# Designing an antibody Fv against a YCII-related domain-containing protein

The target is a YCII-related domain-containing protein from Actinomycetes.

Target sequence: MASFIFIYRAGPDPIPPSRLAENREAWRAWNVALHEDYGIRTAHGKLVTSDGVTESDGQVRGASMVEFDSMEAALEVARRSPNLAFGGTVEVLQEY

Starting heavy (HC) and light (LC) variable domains, each numbered sequentially: VH: QVQLVQSGAEVKKPGASVKVSCKAFGYTFTRHGIHWVRQAPGQGLEWVGWIRPRRGKTNYAQKFQGRVTMTRDTSISTAYMELSRLRSDDTAVYYCARDKSYAHALDIWGQGTMVTVSS VL: DIQMTQSPSSVSASVGDRVTIACRASESILEYLNWYQQRPGKAPQLLIYAADIRASGVPSRFSGSGSGTDFTLTINSLQPEDFATYYCQQFLNLIGTFGGGTKLEIK

This is the structural model for those sequences.
């Protein structure tokens, strides 16, 4: 059993208006399925460097903290994410 | 090793209450929900409810609403189910089970606690 | 509450047979359906979760499929140790429900 973070990034295309309700329901079910208390959505952000503060590029749209028996198990679940349906990505990071 | 260990068998009279304990070993107790599932003799599985140990949030099957209370003590990694106003048809084996998170699958089960309600 | 209907309630089959057990939900549960095996006198054990993912240690002869309302569990090449009762379970909207069970008898 290990801890993982799923990082959800946007794809190149916006979700068509005709599919917004489908997308919201898929995400609602996904959040329930992943233990809803361990996820966040992100709207906008800042990037902090030694030179100062700039706008984030906004690519990260959310994150989930989850537990699985292995990286293989985590990857099997991640490929089911609704974020993939519109060309987004899920980055799977294992707790060191 | 990951396991759930339940309290021993109980014999109760109608109208009484019973409180069953479920102690967790080998994992971070606050990261997994605990479900309670019962099975009357010769019958199928019946979901009673669940608790999220971190915040103590619960949901109960409608049938048990008002008669069941689920609690936990995170300092000793233990979940509890209390069922009140017992009737003879509450006679069953009561299991606790760990929620693995994804799909809320129940991946680790306790050994079961027989609760017998008889006059 | 979402009702889960299993069929058949019992089935007899021979070692080596393919057996299929069905589970139907009263409304869509997407892919969030789990299967459990309960051998006589034992606690249930997780077999398949999220419709088609085998739990750790589960032999490859077990497979699940389906989405929405109609789901199946298939045992390819039935073995003597597969004599058990099988339950489906959903947990959408934070309330769980089990199917009525399917008893598999080896003959």
């Amino acid at each position: 059993m290990a801890s993982f973070i799923f990082i959800y990034r946007a794809g190149p295309d916006p979700i068509p208006p005709s599919r917004l309700a489908e997308n919201r329901e898929a995400w609602r079910a996904w959040n329930v399925a992943l233990h809803e208390d361990y996820g966040i959505r992100t709207a906008h952000g800042k990037l902090v460097t030694s030179d100062g503060v700039t706008e984030s590029d906004g690519q990260v749209r959310g994150a989930s903290m989850v537990e699985f028996d292995s990286m293989e198990a985590a990857l099997e679940v991640a490929r089911r994410s609704p974020n993939l349906a519109f060309g987004g990505t899920v980055e799977v990071l294992q707790e060191y | 090793q990951v396991q759930l260990v339940q309290s021993g068998a109980e014999v109760k009279k109608p109208g009484a209450s019973v409180k069953v304990s479920c102690k967790a070993f080998g994992y971070t107790f606050t990261r997994h929900g605990i479900h309670w599932v019962r099975q009357a003799p010769g019958q199928g599985l019946e979901w009673v409810g669940w608790i999220r140990p971190r915040r103590g949030k619960t949901n109960y099957a409608q049938k048990f609403q008002g008669r069941v209370t689920m609690t936990r003590d995170t300092s000793i990694s233990t979940a509890y189910m209390e069922l009140s106003r017992l009737r003879s048809d509450d006679t069953a084996v009561y299991y606790c089970a760990r929620d693995k998170s994804y799909a809320h699958a129940l991946d680790i089960w306790g050994q079961g606690t027989m609760v017998t309600v008889s006059s | 509450d979402i009702q889960m209907t299993q069929s058949p309630s019992s089935v007899s089959a021979s070692v080596g047979d393919r057996v299929t057990i069905a589970c139907r939900a009263s409304e869509s549960i997407l892919e969030y359906l789990n299967w459990y095996q309960q051998r006589p006198g034992k606690a249930p054990q997780l077999l398949i979760y999220a419709a088609d993912i085998r739990a750790s240690g589960v032999p490859s002869r077990f497979s699940g499929s389906g989405s929405g309302t109609d789901f199946t569990l298939t045992i390819n090449s039935l073995q003597p140790e597969d004599f058990a009762t099988y339950y489906c379970q959903q947990f959408l909207n934070l309330i769980g429900t089990f199917g009525g069970g399917t008893k598999l008898e080896i003959k």

Every structure and every effect on binding described here is a computational prediction, not a measurement.

## The heavy-chain loops and their light-chain neighbours

The first candidate changes HC serine 101 to tyrosine and HC tyrosine 102 to tryptophan, both in CDR-H3. The serine rests against target His35, and the tyrosine against target Trp30, Ala33, Leu34 and Val77. Introduced into the starting design, the pair produces a predicted loss in binding. The binder cannot be placed reliably, perhaps because two enlarged neighbours crowd this hydrophobic patch.

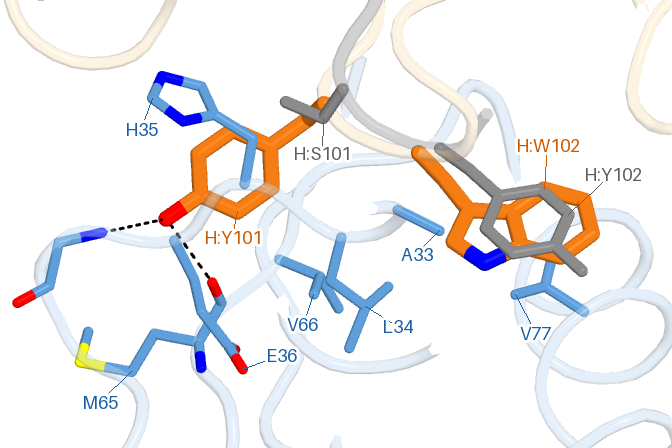
HC serine 101 to tyrosine and tyrosine 102 to tryptophan near target Ala33, Leu34, His35 and Val77, with old side chains gray, new ones orange and target residues blue. Only one of the repeated predictions is pictured each time, with dashes for its possible hydrogen bonds; the description keeps to bonds found in a majority of the models.

The next candidate changes HC arginine 55 to glutamate in CDR-H2 and LC leucine 30 to valine in CDR-L1. The arginine has no stable partner, and the leucine only grazes target Ala29. Predicted binding under these mutations is preserved, and neither is kept. The glutamate stays unengaged and the valine still grazes Ala29. Their peripheral location probably explains the tolerance, although contacts shift elsewhere.

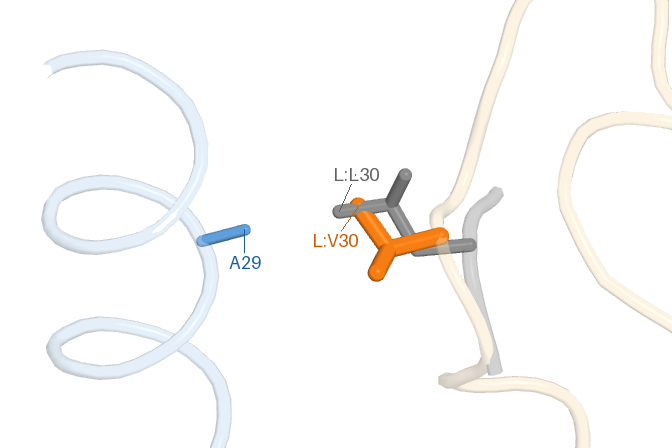
LC leucine 30 to valine beside target Ala29.

Within CDR-H2, HC arginine 52 to tyrosine is paired with HC arginine 55 to glycine. Only the first arginine engages the target, at His35 and Asp37. This variant's computed binding parallels the running best, still the starting design. The tyrosine merely brushes target Glu36 and Tyr38, and the glycine finds no partner. A new hydrogen bond from HC Arg54 to target Tyr38 may offset the lost packing.

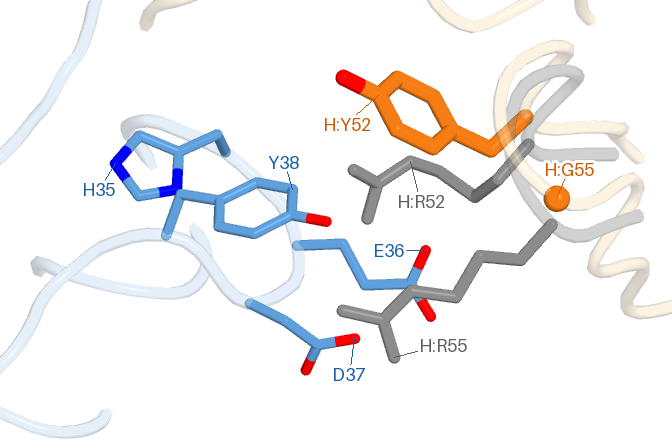
HC arginine 52 to tyrosine and arginine 55 to glycine, with target His35 through Tyr38.

HC tyrosine 102 to serine comes with LC leucine 92 to tyrosine, in CDR-L3. The original residues lie on the target's hydrophobic patch and its Ala29, respectively. The expected effect on affinity is detrimental, and no dependable bound arrangement emerges. A small, polar serine plausibly leaves the patch uncovered, though the light-chain mutation could contribute.

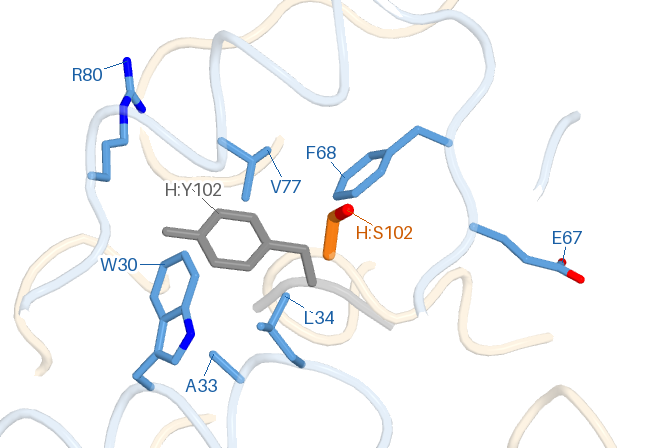
HC tyrosine 102 to serine, with target Trp30, Ala33, Leu34 and Val77.

Another candidate combines HC tyrosine 102 to lysine, on the same patch, with LC aspartate 52 to isoleucine and LC serine 56 to arginine in CDR-L2. The aspartate forms a salt bridge with target Arg80, and the serine skims target Asp69. When these enter the running best, predicted binding is weakened. The binder's placement is uncertain, but burying a charge and removing a salt bridge are both plausible costs.

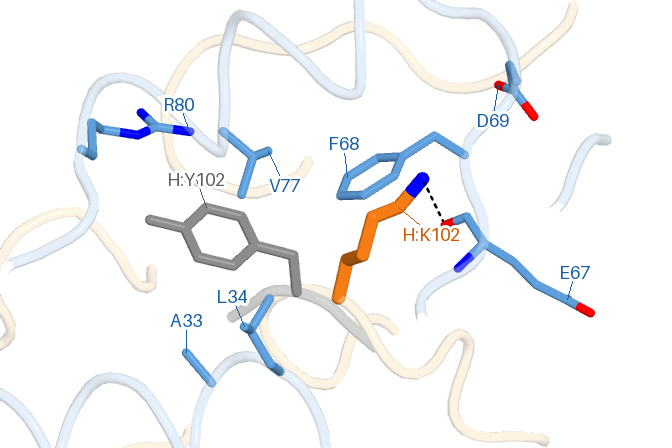
HC tyrosine 102 to lysine near target Ala33, Leu34, Val77 and Arg80.

## The target helices around Ala29 and Arg80

The binder is next changed by LC leucine 92 to phenylalanine alone, at the contact with target Ala29. What follows is a predicted enhancement of binding, and this becomes the running best. The ring still lies on Ala29. Elsewhere, HC Arg52 gains a salt bridge to target Glu36, LC Leu94 meets that same glutamate, and HC Arg54 hydrogen-bonds to target Tyr38, while some packing on target His35 disappears. The broader side chain may seat the whole binder differently.

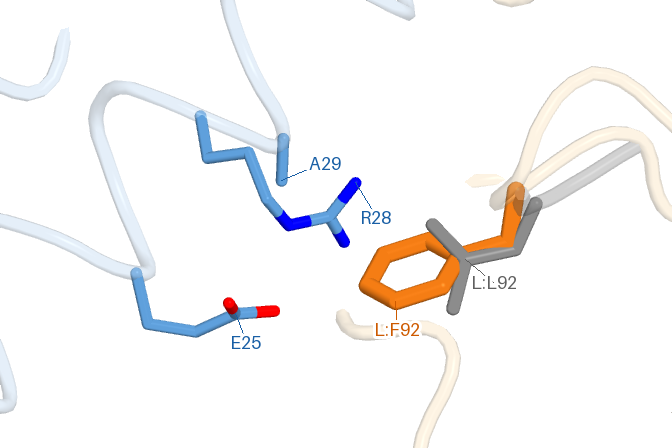
LC leucine 92 to phenylalanine beside target Glu25, Arg28 and Ala29.

From there, LC aspartate 52 to isoleucine and LC phenylalanine 92 to methionine alter the partners of target Arg80 and Ala29. Together they produce a loss in modelled binding. Both new side chains touch the same partners, but isoleucine cannot form a salt bridge. HC Lys57 also loses its salt bridge to target Asp37, and LC Leu94 leaves target Val32. Either the missing polar group or the missing ring could be responsible.

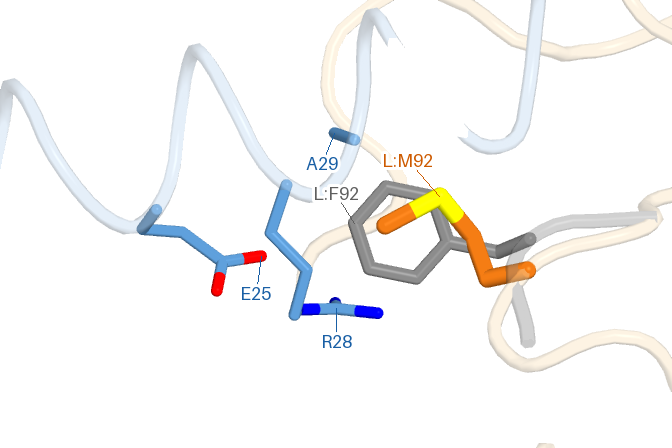
LC phenylalanine 92 to methionine beside target Glu25, Arg28 and Ala29.

The following candidate makes HC serine 101 to threonine, HC tyrosine 102 to phenylalanine and LC isoleucine 53 to leucine. At this stage the serine brushes target Ala33 and Leu34, the tyrosine covers the hydrophobic patch and target Arg80, and the isoleucine also meets Arg80. Predicted binding is improved, and all three mutations are carried forward. Phenylalanine keeps the tyrosine's contacts, threonine additionally grazes target His35, and leucine extends to target Glu76. Shedding a hydroxyl may suit the greasy patch, but no mutation can be credited individually.

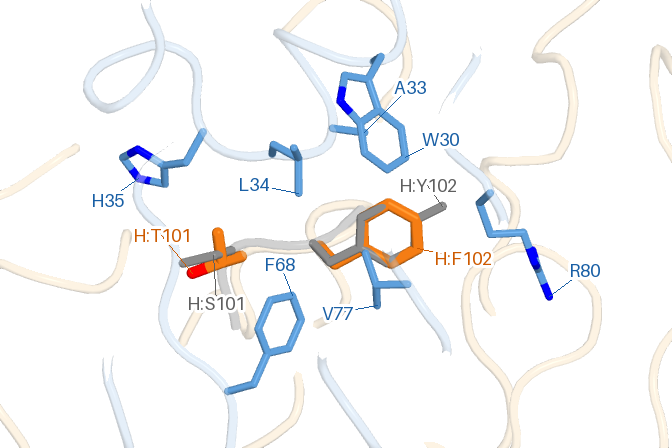
HC tyrosine 102 to phenylalanine and serine 101 to threonine, with target Trp30, Ala33, Leu34, His35 and Val77.

Next come HC arginine 52 to asparagine, LC tyrosine 32 to phenylalanine and LC phenylalanine 91 to leucine. The arginine leans on target His35, the CDR-L1 tyrosine lies across target Ala29 and Ala33, and the phenylalanine just reaches target Val32. This variant's predicted binding falls far below the running best. With no reliable bound structure, contacts cannot show whether the lost charge, hydroxyl or ring matters most.

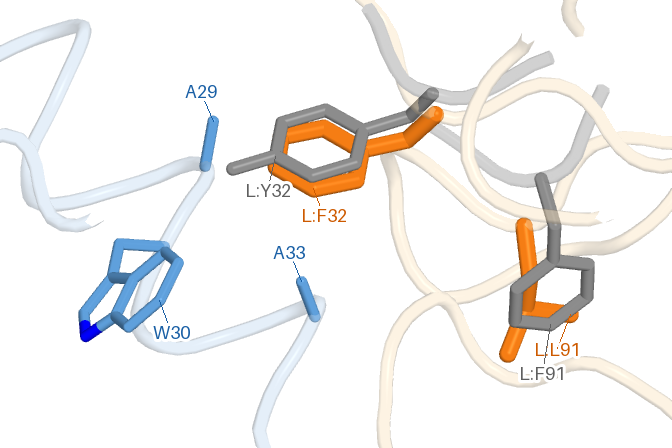
LC tyrosine 32 to phenylalanine and phenylalanine 91 to leucine near target Ala29, Trp30 and Ala33.

In CDR-L1, LC glutamate 31 to proline accompanies LC tyrosine 32 to threonine. The glutamate lightly touches target Arg80, while the tyrosine covers target Ala29 and Ala33. The expected effect on affinity is strongly detrimental, and the binder has no convincing placement. Small alanines leave room for a ring to lie along a helix, a space threonine probably cannot fill. Proline may also distort the loop.

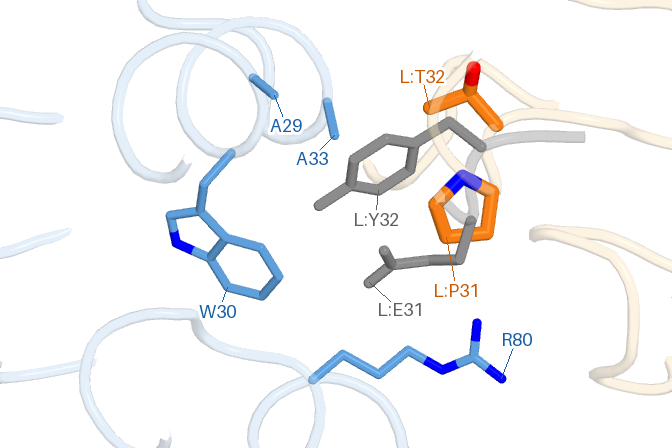
LC tyrosine 32 to threonine and glutamate 31 to proline, with target Ala29, Trp30, Ala33 and Arg80.

## Polar contacts at target His35, Glu67 and Arg80

HC histidine 32 to arginine, in CDR-H1, is joined by HC lysine 100 to glycine, in CDR-H3. The histidine skims target Met1, and the lysine has no lasting contact. When both are introduced, computed binding is improved, giving a new running best. The arginine lightly touches target Met1, His35 and Glu67, the glycine grazes His35, and HC Arg31 gains a salt bridge to target Asp37. Such faint direct contacts suggest an indirect benefit, perhaps through loop shape.

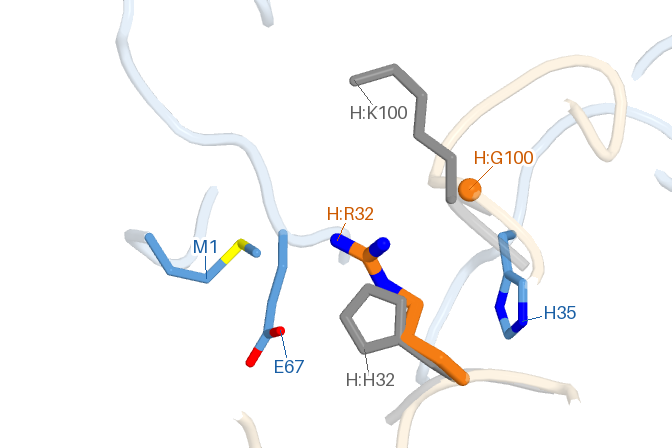
HC histidine 32 to arginine and lysine 100 to glycine, with target Met1, His35 and Glu67.

The binder is then changed by HC aspartate 99 to alanine and LC aspartate 52 to asparagine. The first aspartate sits against target His35, and the second pairs with target Arg80. A predicted enhancement of binding follows, and both mutations are kept. Alanine only brushes His35, while asparagine holds Arg80 through a hydrogen bond, so a charge seems unnecessary there. HC Arg54 now packs against and hydrogen-bonds to target Tyr38, and HC Thr101 trades a backbone hydrogen bond with target His35 for packing on target Glu67. This rearrangement may supply the gain, although HC Arg31 loses its bridge to target Asp37.

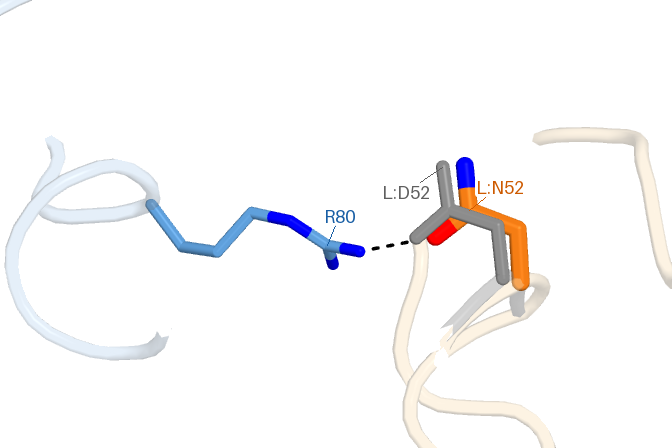
LC aspartate 52 to asparagine beside target Arg80.

The next candidate carries HC arginine 31 to histidine, HC arginine 54 to tyrosine and LC alanine 50 to glutamine. The first arginine forms a salt bridge with target Glu67, the second holds target Tyr38, and the alanine's backbone hydrogen-bonds to target Arg80. These mutations produce a large loss in predicted binding. Histidine offers Glu67 only a hydrogen bond, and tyrosine scarcely reaches target Asp37 and Tyr38. Glutamine keeps the backbone bond and leans on Arg80, which HC Phe102 no longer packs against. Removing positive charges near an acidic surface is a likely cost, though the glutamine may share the blame.

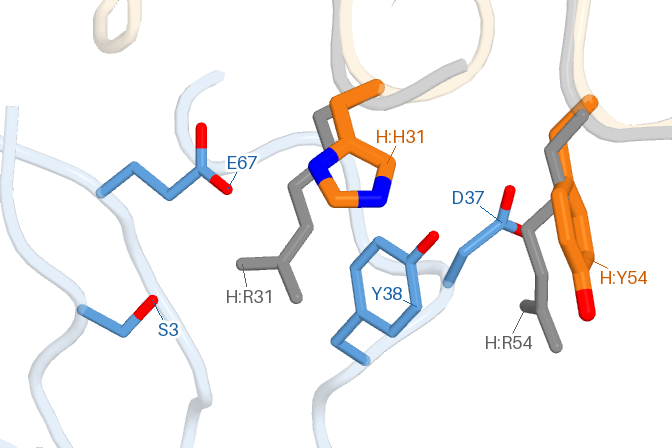
HC arginine 31 to histidine and arginine 54 to tyrosine, with target Ser3, Asp37, Tyr38 and Glu67.

LC leucine 53 to proline and LC phenylalanine 91 to leucine follow. The original leucine rests on target Glu76 and Arg80, and the phenylalanine on target Val32. Modelled binding under this pair is impaired. Proline keeps both partners and LC Glu31 gains a salt bridge to Arg80, but LC Leu91 hardly reaches Val32. Looser packing there, or backbone strain from proline, could explain the decline.

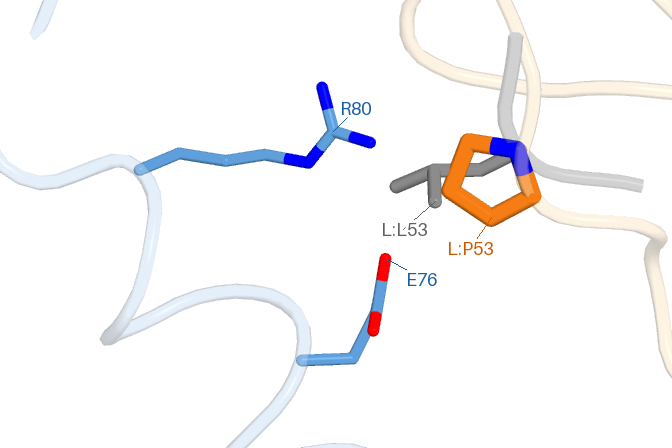
LC leucine 53 to proline beside target Glu76 and Arg80.

Another candidate combines HC arginine 54 to alanine, HC histidine 104 to valine and LC alanine 50 to glutamate. The arginine and alanine engage target Tyr38 and Arg80 as before, while the histidine lies against target Val32 and His35 and hydrogen-bonds to the Val32 backbone. In predicted binding, this variant greatly underperforms the running best, and no trustworthy complex emerges. Neither new heavy-chain side chain can form hydrogen bonds, which offers one possible reason.

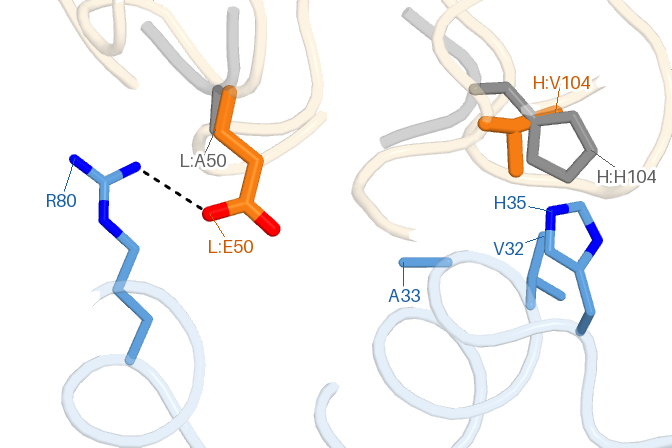
HC histidine 104 to valine and LC alanine 50 to glutamate, with target Val32, Ala33, His35 and Arg80.

## CDR-L3 and CDR-H3 beside target Arg28 and His35

LC alanine 55 to glutamine is paired with LC phenylalanine 92 to valine. The alanine has no consistent partner, whereas the phenylalanine now lies on target Glu25 and Ala29 and hydrogen-bonds through its backbone to target Arg28. Essentially no effect on affinity is expected, and the running best stays. Glutamine remains unengaged. Valine keeps the backbone bond without the packing, and LC Asn93 loses its hydrogen bond to Arg28. The contacts do not explain why these losses are tolerated.

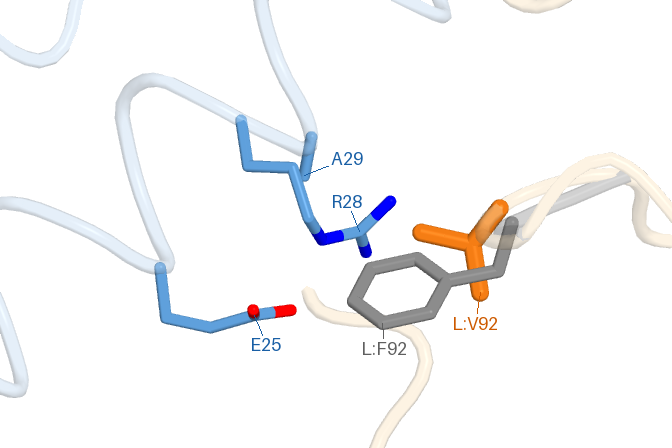
LC phenylalanine 92 to valine beside target Glu25, Arg28 and Ala29.

HC glycine 100 to leucine alters a residue that only skims target His35. When it is introduced, predicted binding is left essentially unchanged, and glycine is retained. Leucine also just skims His35. HC Arg31, Arg52 and Thr101 gain polar contacts with target Asp37, Glu36 and His35, respectively, while HC Arg54 releases target Tyr38 and HC Thr101 leaves target Glu67. These exchanges may roughly cancel.

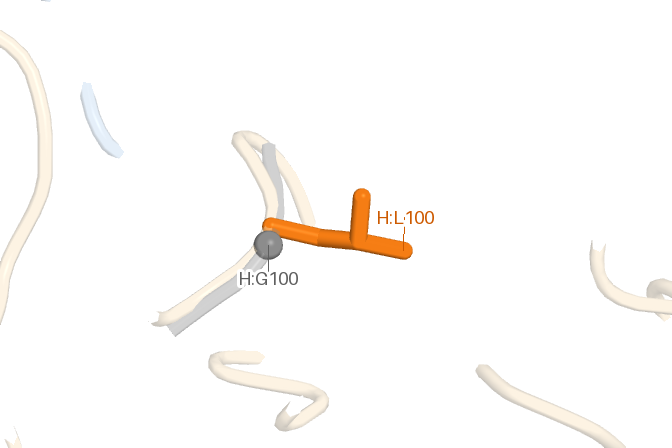
HC glycine 100 to leucine, with no target residue close enough to draw.

The binder is changed by LC phenylalanine 92 to alanine, removing the ring that lies on target Glu25 and Ala29. What follows is a predicted impairment of binding. The backbone bond to target Arg28 survives, but the packing and the LC Asn93 hydrogen bond do not. Alanine may be too small, yet size cannot be the whole story: the valine candidate loses the same contacts without penalty, while the larger leucine trails phenylalanine earlier.

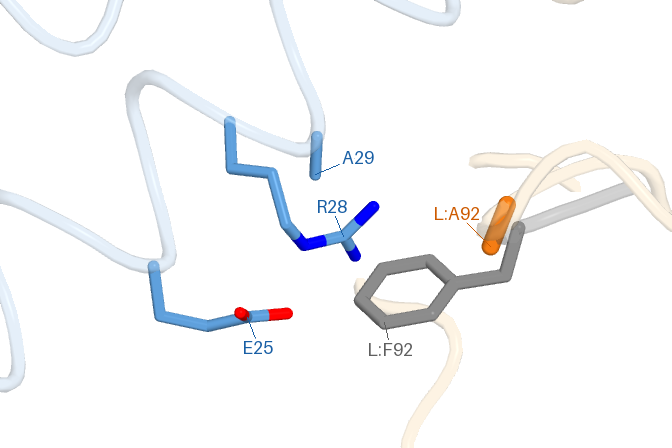
LC phenylalanine 92 to alanine beside target Glu25, Arg28 and Ala29.

## The interface as a whole

The overall best design carries HC Arg32, Ala99, Gly100, Thr101 and Phe102, with LC Asn52, Leu53 and Phe92. Its predicted binding is far better than the starting design's, and its modelled interface is moderately confident.

Final sequences: VH: QVQLVQSGAEVKKPGASVKVSCKAFGYTFTRRGIHWVRQAPGQGLEWVGWIRPRRGKTNYAQKFQGRVTMTRDTSISTAYMELSRLRSDDTAVYYCARAGTFAHALDIWGQGTMVTVSS VL: DIQMTQSPSSVSASVGDRVTIACRASESILEYLNWYQQRPGKAPQLLIYAANLRASGVPSRFSGSGSGTDFTLTINSLQPEDFATYYCQQFFNLIGTFGGGTKLEIK

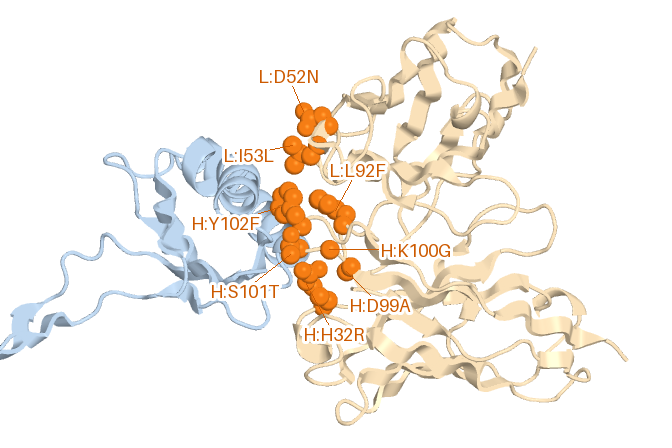
The whole final complex, with the target pale blue, the binder pale orange and side chains that differ from the start as orange spheres.

The predictions favor aromatic rings against the target's helices: HC Phe102 on target Trp30, Ala33, Leu34 and Val77, LC Tyr32 across target Ala29 and Ala33, LC Phe91 on target Val32, and LC Phe92 on target Glu25 and Ala29. Only LC Phe92 is supported by single mutations, and valine appears tolerable there too.

Around this core they favor polar partners: arginines at HC 31 and 54 for target Glu67 and Tyr38, histidine at HC 104 for the target Val32 backbone, and a hydrogen-bond acceptor at LC 52 for target Arg80, with LC Leu53 packing alongside. HC 55, HC 100, LC 30 and LC 55 appear more permissive.

The changes to avoid are alanine at LC 92 and, judging from combined mutations, small, charged or oversized residues at HC 102, proline at LC 31 or 53, isoleucine at LC 52, and replacement of LC Tyr32, LC Phe91 or those heavy-chain polar partners.